# Design review: a nanobody against a MaoC-like domain-containing protein

The target is a MaoC-like domain-containing protein: MPSAPIAVGDVPVFRRTVTETDMVLFAGITGDFAANHTDEEYMRRTVYGTRHVHGALVVGFMSTVAGRALEHARPDGLVPVSLGYDRIRFVRAVFPGQTLRLRYEFVTWDPEELRATATVAAFVEDELVAVGTHVVVWVPADPA

The starting nanobody, numbered sequentially along its chain: EVQLVESGGGLVQAGGSLRLSCVASGINVDEVWMAWYRQPPGNERDWVATIHGGDTIYADSVKGRFTVSRDNAKNTLYLQMNSLEPEDTATYYCWDIDNRIWGQGTLVTVSS

Predicted complex (target, then binder):
């Protein structure tokens, strides 16, 4: 049974102050110009009071912290591949100017499937703003 | 209809332990993200811990002292609180993140 390529107790983190520029770039790349992220006058009239960061951009930062966690998890002939994210939830809105802190914690290892799960979570000032499960599989690095 | 009922709160001396329960109906606790929050007197609710399946995360202030667990047969979420400090005094709520449903809360008082 192969041992886990991931280390228990090594909890990678990533910090980023999310800016209006980040939101504009993300909207430009994805085409997501929904009023929630772009129309300040409209959003002023909502319970949020101002534009908020795309939930999907927060998922993008989950990918960043996952990459840091997996940087050295490359046992002989295998590469980690993101299989997906399960049950992502956006717990609180994130606003431009806030600093996200992301954590990535490995939870399970399946040596038969070469598969791991990790909790990935985002915080603002120690409050949970997003959470989900990242599923990782190790596949052969060599071309067939 | 989703309902959450917390119990197990009470008065405890600093350094003591309590176990809180959150009995759910209308959902299966193992199929949704569940959370514990607490509201200290005169303050806003603070996040304590979150659980889905085997995935748990804790606020830094409680990590190592508090443990979230489930009993799926009883559809019940637990919060085991050890090494309690006076700053842990609060009303504790369980919360169903997916359905956005709160319980009624259970008061924990930690005396010095």
């Amino acid at each position: 049974m192969p041992s886990a390529p991931i280390a228990v107790g090594d909890v990678p983190v990533f910090r980023r102050t999310v800016t209006e520029t980040d939101m504009v770039l993300f909207a430009g790349i994805t085409g997501d110009f929904a009023a929630n992220h772009t129309d300040e006058e409209y959003m002023r009239r909502t319970v949020y009071g101002t534009r908020h960061v795309h939930g999907a951009l927060v998922v993008g930062f989950m990918s960043t912290v996952a990459g840091r966690a997996l940087e050295h998890a490359r046992p002989d002939g295998l590469v980690p591949v993101s299989l997906g994210y399960d049950r992502i939830r956006f717990v609180r809105a994130v606003f431009p100017g806030q600093t996200l802190r992301l954590r990535y914690e490995f939870v399970t290892w399946d040596p038969e499937e070469l598969r791991a799960t990790a909790t990935v979570a985002a915080f603002v000032e120690d409050e949970l703003v997003a959470v989900g499960t990242h599923v990782v599989v190790w596949v052969p690095a060599d071309p067939a | 209809e989703v309902q959450l009922v917390e119990s197990g709160g009470g008065l405890v001396q600093a350094g003591g332990s309590l176990r809180l329960s959150c009995v759910a109906s209308g959902i299966n606790v193992d199929e949704v993200w569940m959370a514990w929050y607490r509201q200290p007197p005169g303050n806003e609710r603070d996040w304590v811990a979150t659980i889905h399946g085997g995935d748990t995360i804790y606020a830094d202030s409680v990590k190592g002292r508090f443990t979230v667990s489930r009993d799926n047969a009883k559809n019940t979420l637990y919060l085991q609180m050890n090494s309690l400090e006076p700053e842990d005094t609060a009303t504790y709520y369980c919360w169903d993140i997916d359905n956005r449903i709160w319980g009624q809360g259970t008061l924990v008082t930690v005396s010095s």

All structures and changes in binding described here are computed predictions rather than measurements.

## CDR3 against the target's loop

The first mutant carries I97→V in CDR3 and is predicted to be harmless, with no gain over the starting design. Binder I97 rests against target loop residues R89 and V91, whereas valine, one carbon smaller, reaches only R89. Contact with V91 from this position therefore seems dispensable. The starting design remains the incumbent, the best design so far.

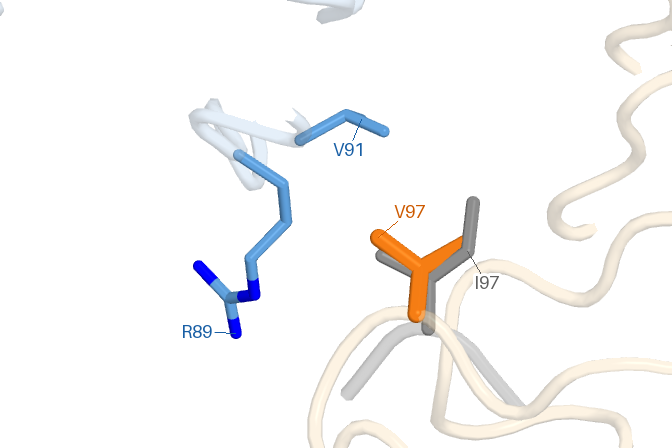
Binder I97→V beside target R89 and V91, with the old side chain gray, the new one orange and target residues blue. The close-ups each come from a single predicted structure, whose polar contacts are dashed; some don't hold up in repeat predictions, and the text doesn't count them.

## CDR2 on the target's strands

With I57→V in CDR2, the nanobody is expected to be a stronger binder. Isoleucine lies against target T119 and F123, while valine keeps F123 and trades T119 for A121. Binder D55 now touches and hydrogen-bonds to target T119, and binder W47 meets target E127. Binder K63 loses its salt bridge to target E105, and binder R100 its hydrogen bond to the target V91 backbone. The smaller side chain may let its neighbours settle closer to the strands. This mutant becomes the incumbent.

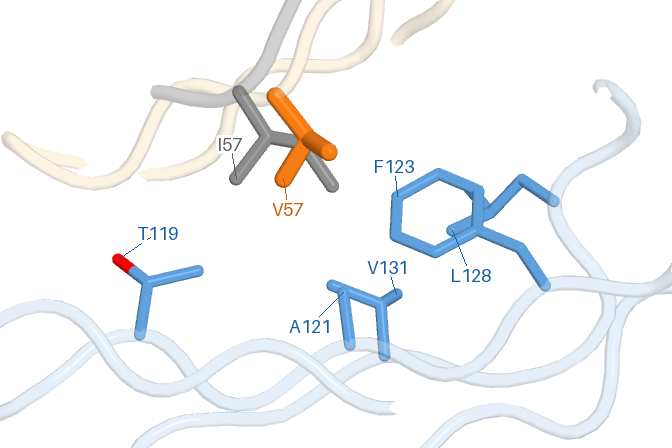
Binder I57→V among target T119, A121, F123, L128 and V131.

Pairing T50→I with T56→H, both in CDR2, is predicted to be harmful. Binder I50 adds target F123 to the existing L128 contact, and the backbone of binder H56 hydrogen-bonds to target T119, which threonine only grazes. Despite these and other gains, binder framework residue W47 loses both its packing and its backbone hydrogen bond with target E127. That loss may outweigh the gains, though neither substitution can be blamed separately. Both are dropped.

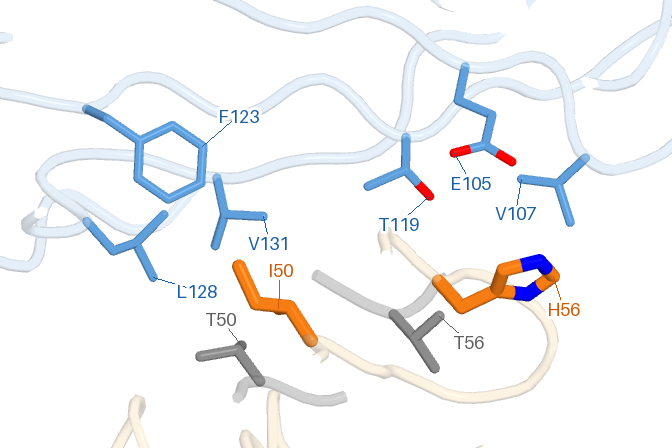
Binder T50→I and T56→H with target residues including T119, F123 and L128.

The CDR2 substitution D55→Y is predicted to be tolerated, leaving binding about level. Aspartate touches and hydrogen-bonds to target T119 and T133. Tyrosine instead lays its ring against target V107, T117 and T133 and hydrogen-bonds to T117. The new contacts plausibly compensate for the old, and the incumbent keeps D55.

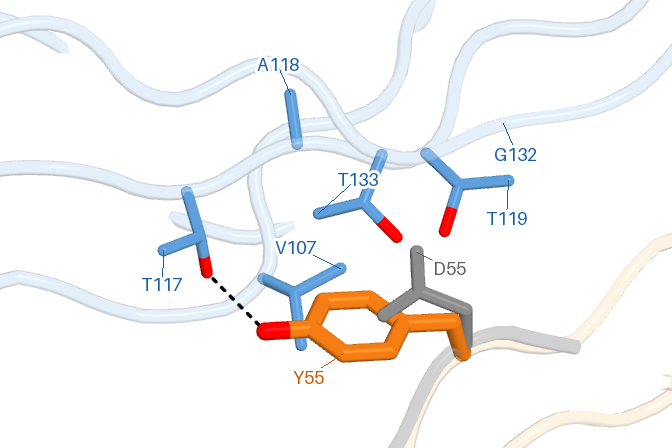
Binder D55→Y near target V107, T117, T119 and T133.

## CDR1 and CDR2 between loop and strands

In CDR1, W33→G is predicted to be severely damaging. The tryptophan spans target R87, R89, V131 and G132 and hydrogen-bonds to the R87 backbone, while glycine hardly reaches R87. Binder H52 picks up a bond to that backbone and a contact with target V131, but apparently cannot replace a broad ring bridging loop and strand. The binder retains W33.

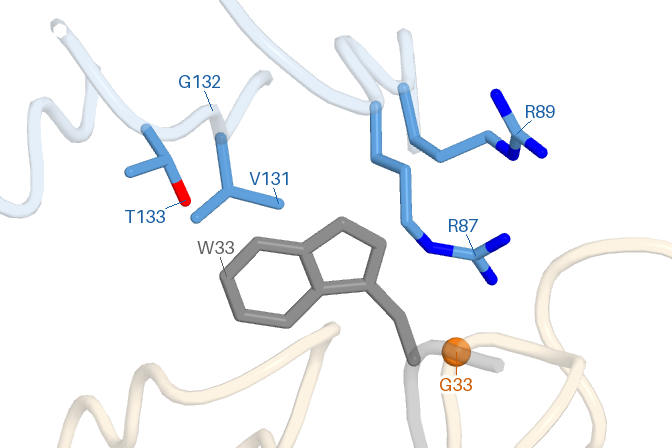
Binder W33→G facing target R87, R89, V131, G132 and T133.

A mutant combining D55→R and Y58→S in CDR2 is expected to be a much weaker binder. Arginine gives up the hydrogen bonds to target T119 and T133, bonding to T117 and leaning on V107 and T133. Binder S58 forms a backbone hydrogen bond with target R103, which tyrosine only skims. Since the tolerated Y55 loses the same hydrogen bonds, their loss does not explain the result. The charge reversal or the missing aromatic ring at binder position 58 could be responsible. The incumbent stands.

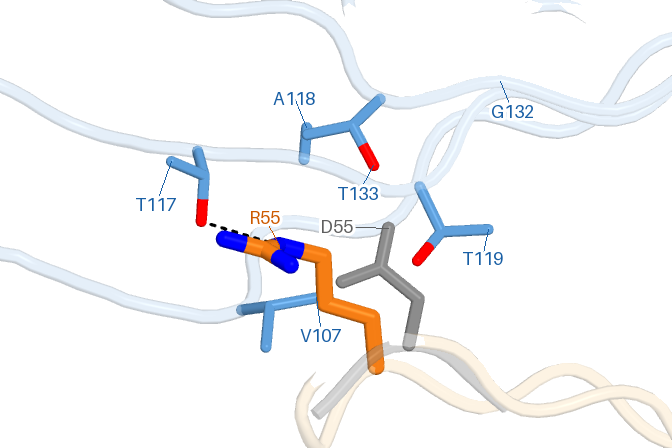
Binder D55→R alongside target V107, T117, T119 and T133.

Together, E31→R in CDR1 and D55→W and T56→E in CDR2 are predicted to be very harmful. Binder position 31 keeps its backbone hydrogen bond to target R87, although it now brings a positive charge toward an arginine-bearing loop. Binder W55 spreads over target E105, V107, T119, A121 and V131 without aspartate's hydrogen bonds, and binder E56 finds no lasting partner. Meanwhile binder W33, H52 and V57 lose their packing against target R89, R87 and A121, respectively. The bulky indole may displace its neighbours, but its effect is not isolated. None of the substitutions is kept.

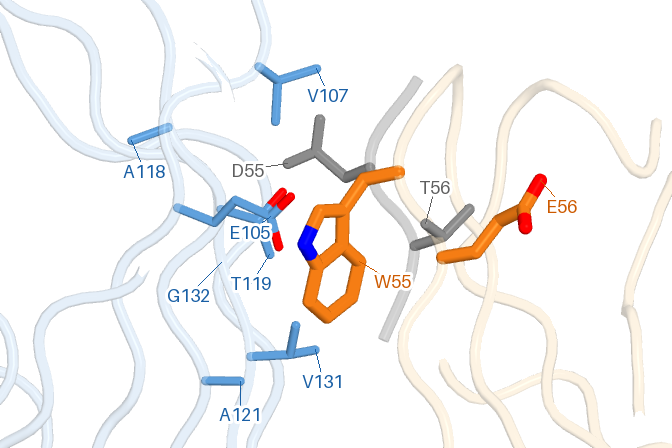
Binder D55→W and T56→E with target E105, V107, T119, A121 and V131.

G54→A and Y58→F, made together in CDR2, are predicted to be harmless but bring no advantage. Before and after, binder position 54 only brushes target V107, and position 58 only brushes target R103. Adding a methyl group and removing a hydroxyl seem to matter little at these margins, and the incumbent is unchanged.

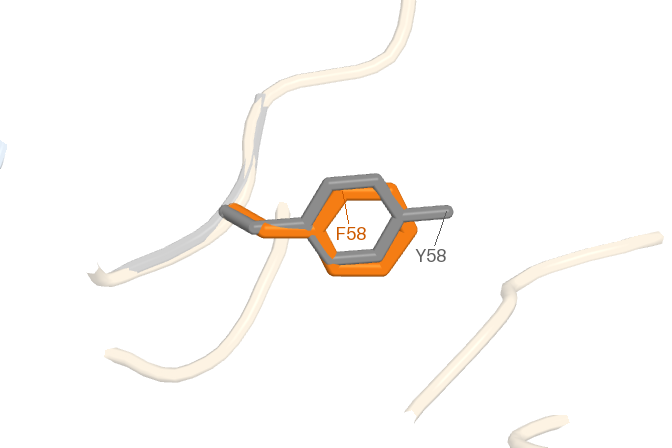
Binder Y58→F, with no target residue near enough to be drawn.

The CDR1 mutant W33→Y is expected to be a far weaker binder. Tyrosine still touches target R87, R89 and V131 and adds a hydrogen bond to T133, but loses G132 and the bond to the R87 backbone. Binder W47, T50 and D55 also lose packing against the strands. Taken with the glycine result, this suggests that the site favors the indole's particular shape and hydrogen-bond geometry, which a phenol ring cannot reproduce. Tryptophan stays.

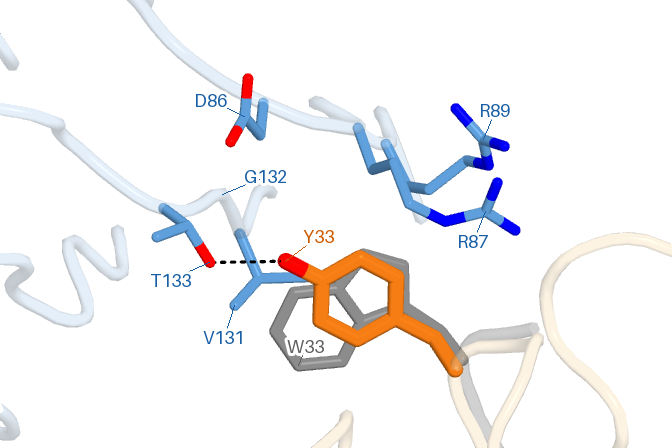
Binder W33→Y amid target R87, R89, V131, G132 and T133.

Combining H52→F and D55→Q in CDR2 is predicted to be advantageous. Phenylalanine rests on target R87 as histidine does, offering an aromatic face well suited to arginine. Glutamine preserves aspartate's packing and hydrogen bonds with target T119 and T133, and its longer, neutral side chain also reaches V107. Binder W95 gains contact with target V91. Extra packing with the polar bonds intact may explain the benefit, though the credit belongs to the pair. Both substitutions enter the incumbent.

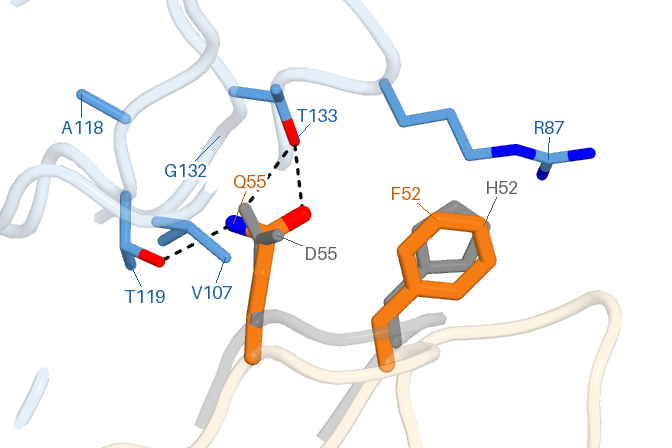
Binder H52→F and D55→Q with target R87, V107, T119 and T133.

## The CDRs around the target's arginines and threonines

A59→F in CDR2, with D98→S and R100→H in CDR3, is predicted to be highly damaging. In the incumbent, binder D98 forms salt bridges with target R87 and R89. Binder A59 only grazes target D126, as binder R100 does target F90 and V91. The mutant cannot be placed reliably on the target, so its contacts are unknown. Removing the acidic partner of the arginines is a plausible cause, though the other substitutions may contribute. All are discarded.

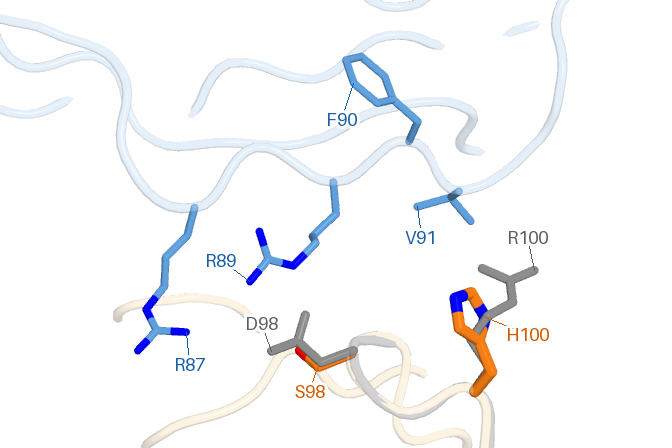
Binder D98→S and R100→H, overlaid on the earlier design's pose, beside target R87, R89, F90 and V91.

Much weaker binding is expected from E31→W in CDR1 together with T50→M and Q55→S in CDR2. Binder position 31 again keeps its backbone bond to target R87, and methionine adds target V131 to the L128 contact. Serine holds the hydrogen bonds to target T119 and T133 but no longer packs against V107 or T133. In the binder framework, W47 loses its hold on target E127, and D60 loses its backbone bond to target D126. The W47 loss echoes the T50→I mutant, hinting that a larger residue 50 unsettles this edge. The incumbent is retained.

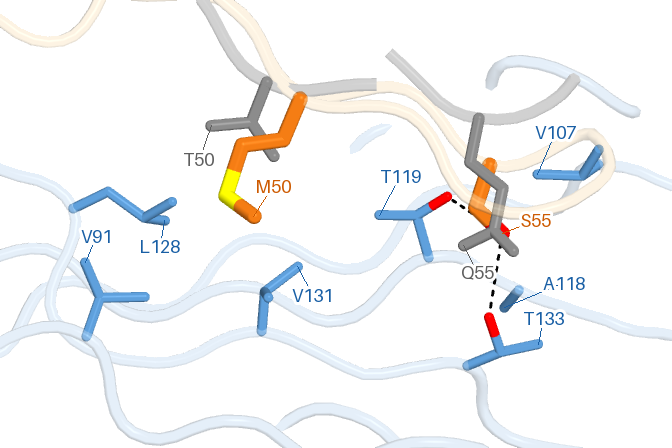
Binder Q55→S and T50→M among target V107, T119, L128, V131 and T133.

The mutant bearing G54→A and Q55→L in CDR2 and I97→W in CDR3 is predicted to be strongly harmful to binding. No dependable bound arrangement emerges, so any explanation rests on the incumbent's contacts. Leucine cannot make glutamine's side-chain hydrogen bonds to target T119 and T133, and tryptophan may crowd isoleucine's place against target R89 and V91. Alanine at binder position 54, already tolerated in another mutant, is a less likely cause. Nothing is carried forward.

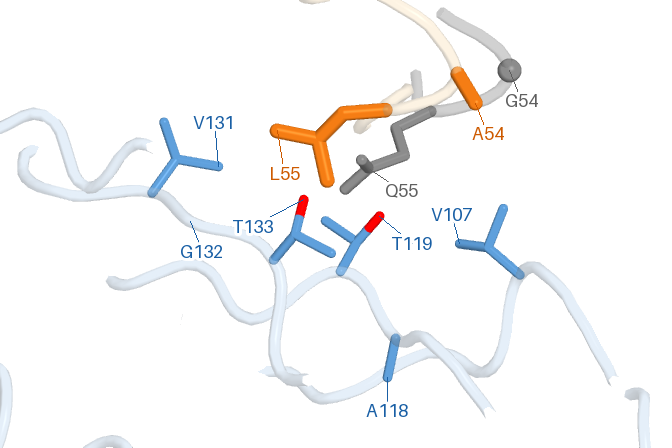
Binder Q55→L and G54→A near target V107, T119, G132 and T133.

G53→R and G54→L in CDR2, joined by W95→Y in CDR3, are predicted to be helpful. Binder position 53 has no persistent target contact before or after. Leucine lightly touches target V107 and T108, where glycine skims only V107, and tyrosine gives up tryptophan's contact with target V91. These direct contacts do not explain the gain. Binder Q55 does acquire a hydrogen bond to the target G132 backbone, so a subtly reshaped CDR2 may be involved. All three substitutions pass into the incumbent.

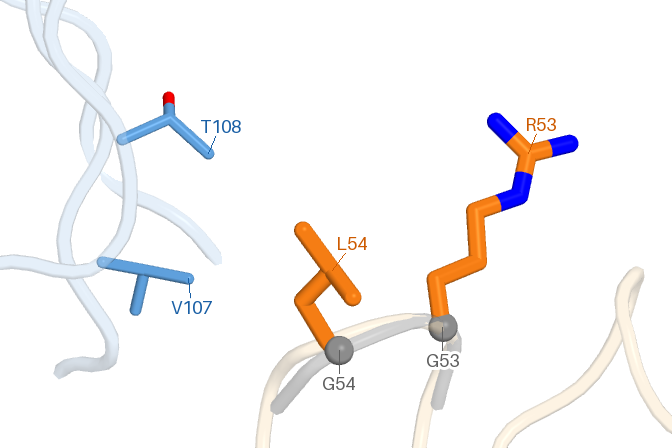
Binder G53→R and G54→L with target V107 and T108.

With F52→P in CDR2 and I97→L and D98→Q in CDR3, the nanobody is expected to be a much weaker binder. Its position on the target is too uncertain for contacts to be assigned. Proline removes the ring that lies on target R87 and constrains the backbone, leucine reshapes the side chain facing target R89 and V91, and glutamine lacks the charge for salt bridges to R87 and R89. Any of these could contribute, although both mutants that replace binder D98 lack a reliable pose. The substitutions are rejected.

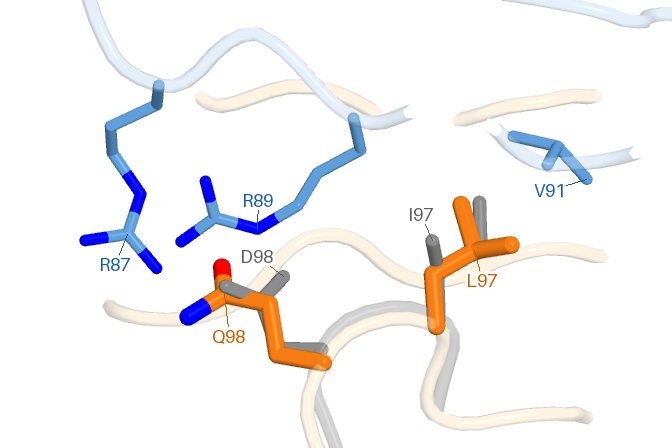
Binder I97→L and D98→Q, superimposed on the earlier design's pose, next to target R87, R89 and V91.

## The whole interface

The best design overall carries H52→F, G53→R, G54→L, D55→Q, I57→V and W95→Y. It is expected to be a much stronger binder than the starting nanobody, and its interface is modelled with confidence.

Its sequence: EVQLVESGGGLVQAGGSLRLSCVASGINVDEVWMAWYRQPPGNERDWVATIFRLQTVYADSVKGRFTVSRDNAKNTLYLQMNSLEPEDTATYYCYDIDNRIWGQGTLVTVSS

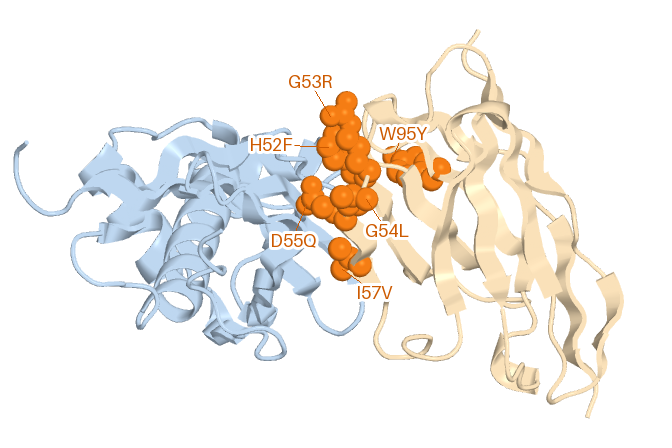
The whole final complex, with the target pale blue, the binder pale orange and side chains that differ from the start as orange spheres.

At the target's arginine-bearing loop, the predictions most clearly favor tryptophan at binder position 33, bonding to the target R87 backbone and bridging to V131 and G132. Less directly, they support an aromatic residue at binder position 52, an acid at 98 to meet target R87 and R89, and a modest aliphatic residue at 97, where isoleucine and valine both serve.

On the strands, they favor valine over isoleucine at binder position 57, against target A121 and F123. At binder position 55 they favor glutamine, introduced alongside F52, which hydrogen-bonds to target T119 and T133, though tyrosine is tolerated in place of aspartate. The framework contacts also appear worth preserving: binder W47 with target F123, E127 and L128, and binder D60 with target R101 and D126.

The predictions argue against replacing binder W33. On the weaker evidence of combined substitutions, they also discourage neutralizing binder D98, enlarging T50, or placing arginine, tryptophan, serine or leucine at position 55. They tend to favor changes that refine CDR2 while leaving the neighbouring anchors seated.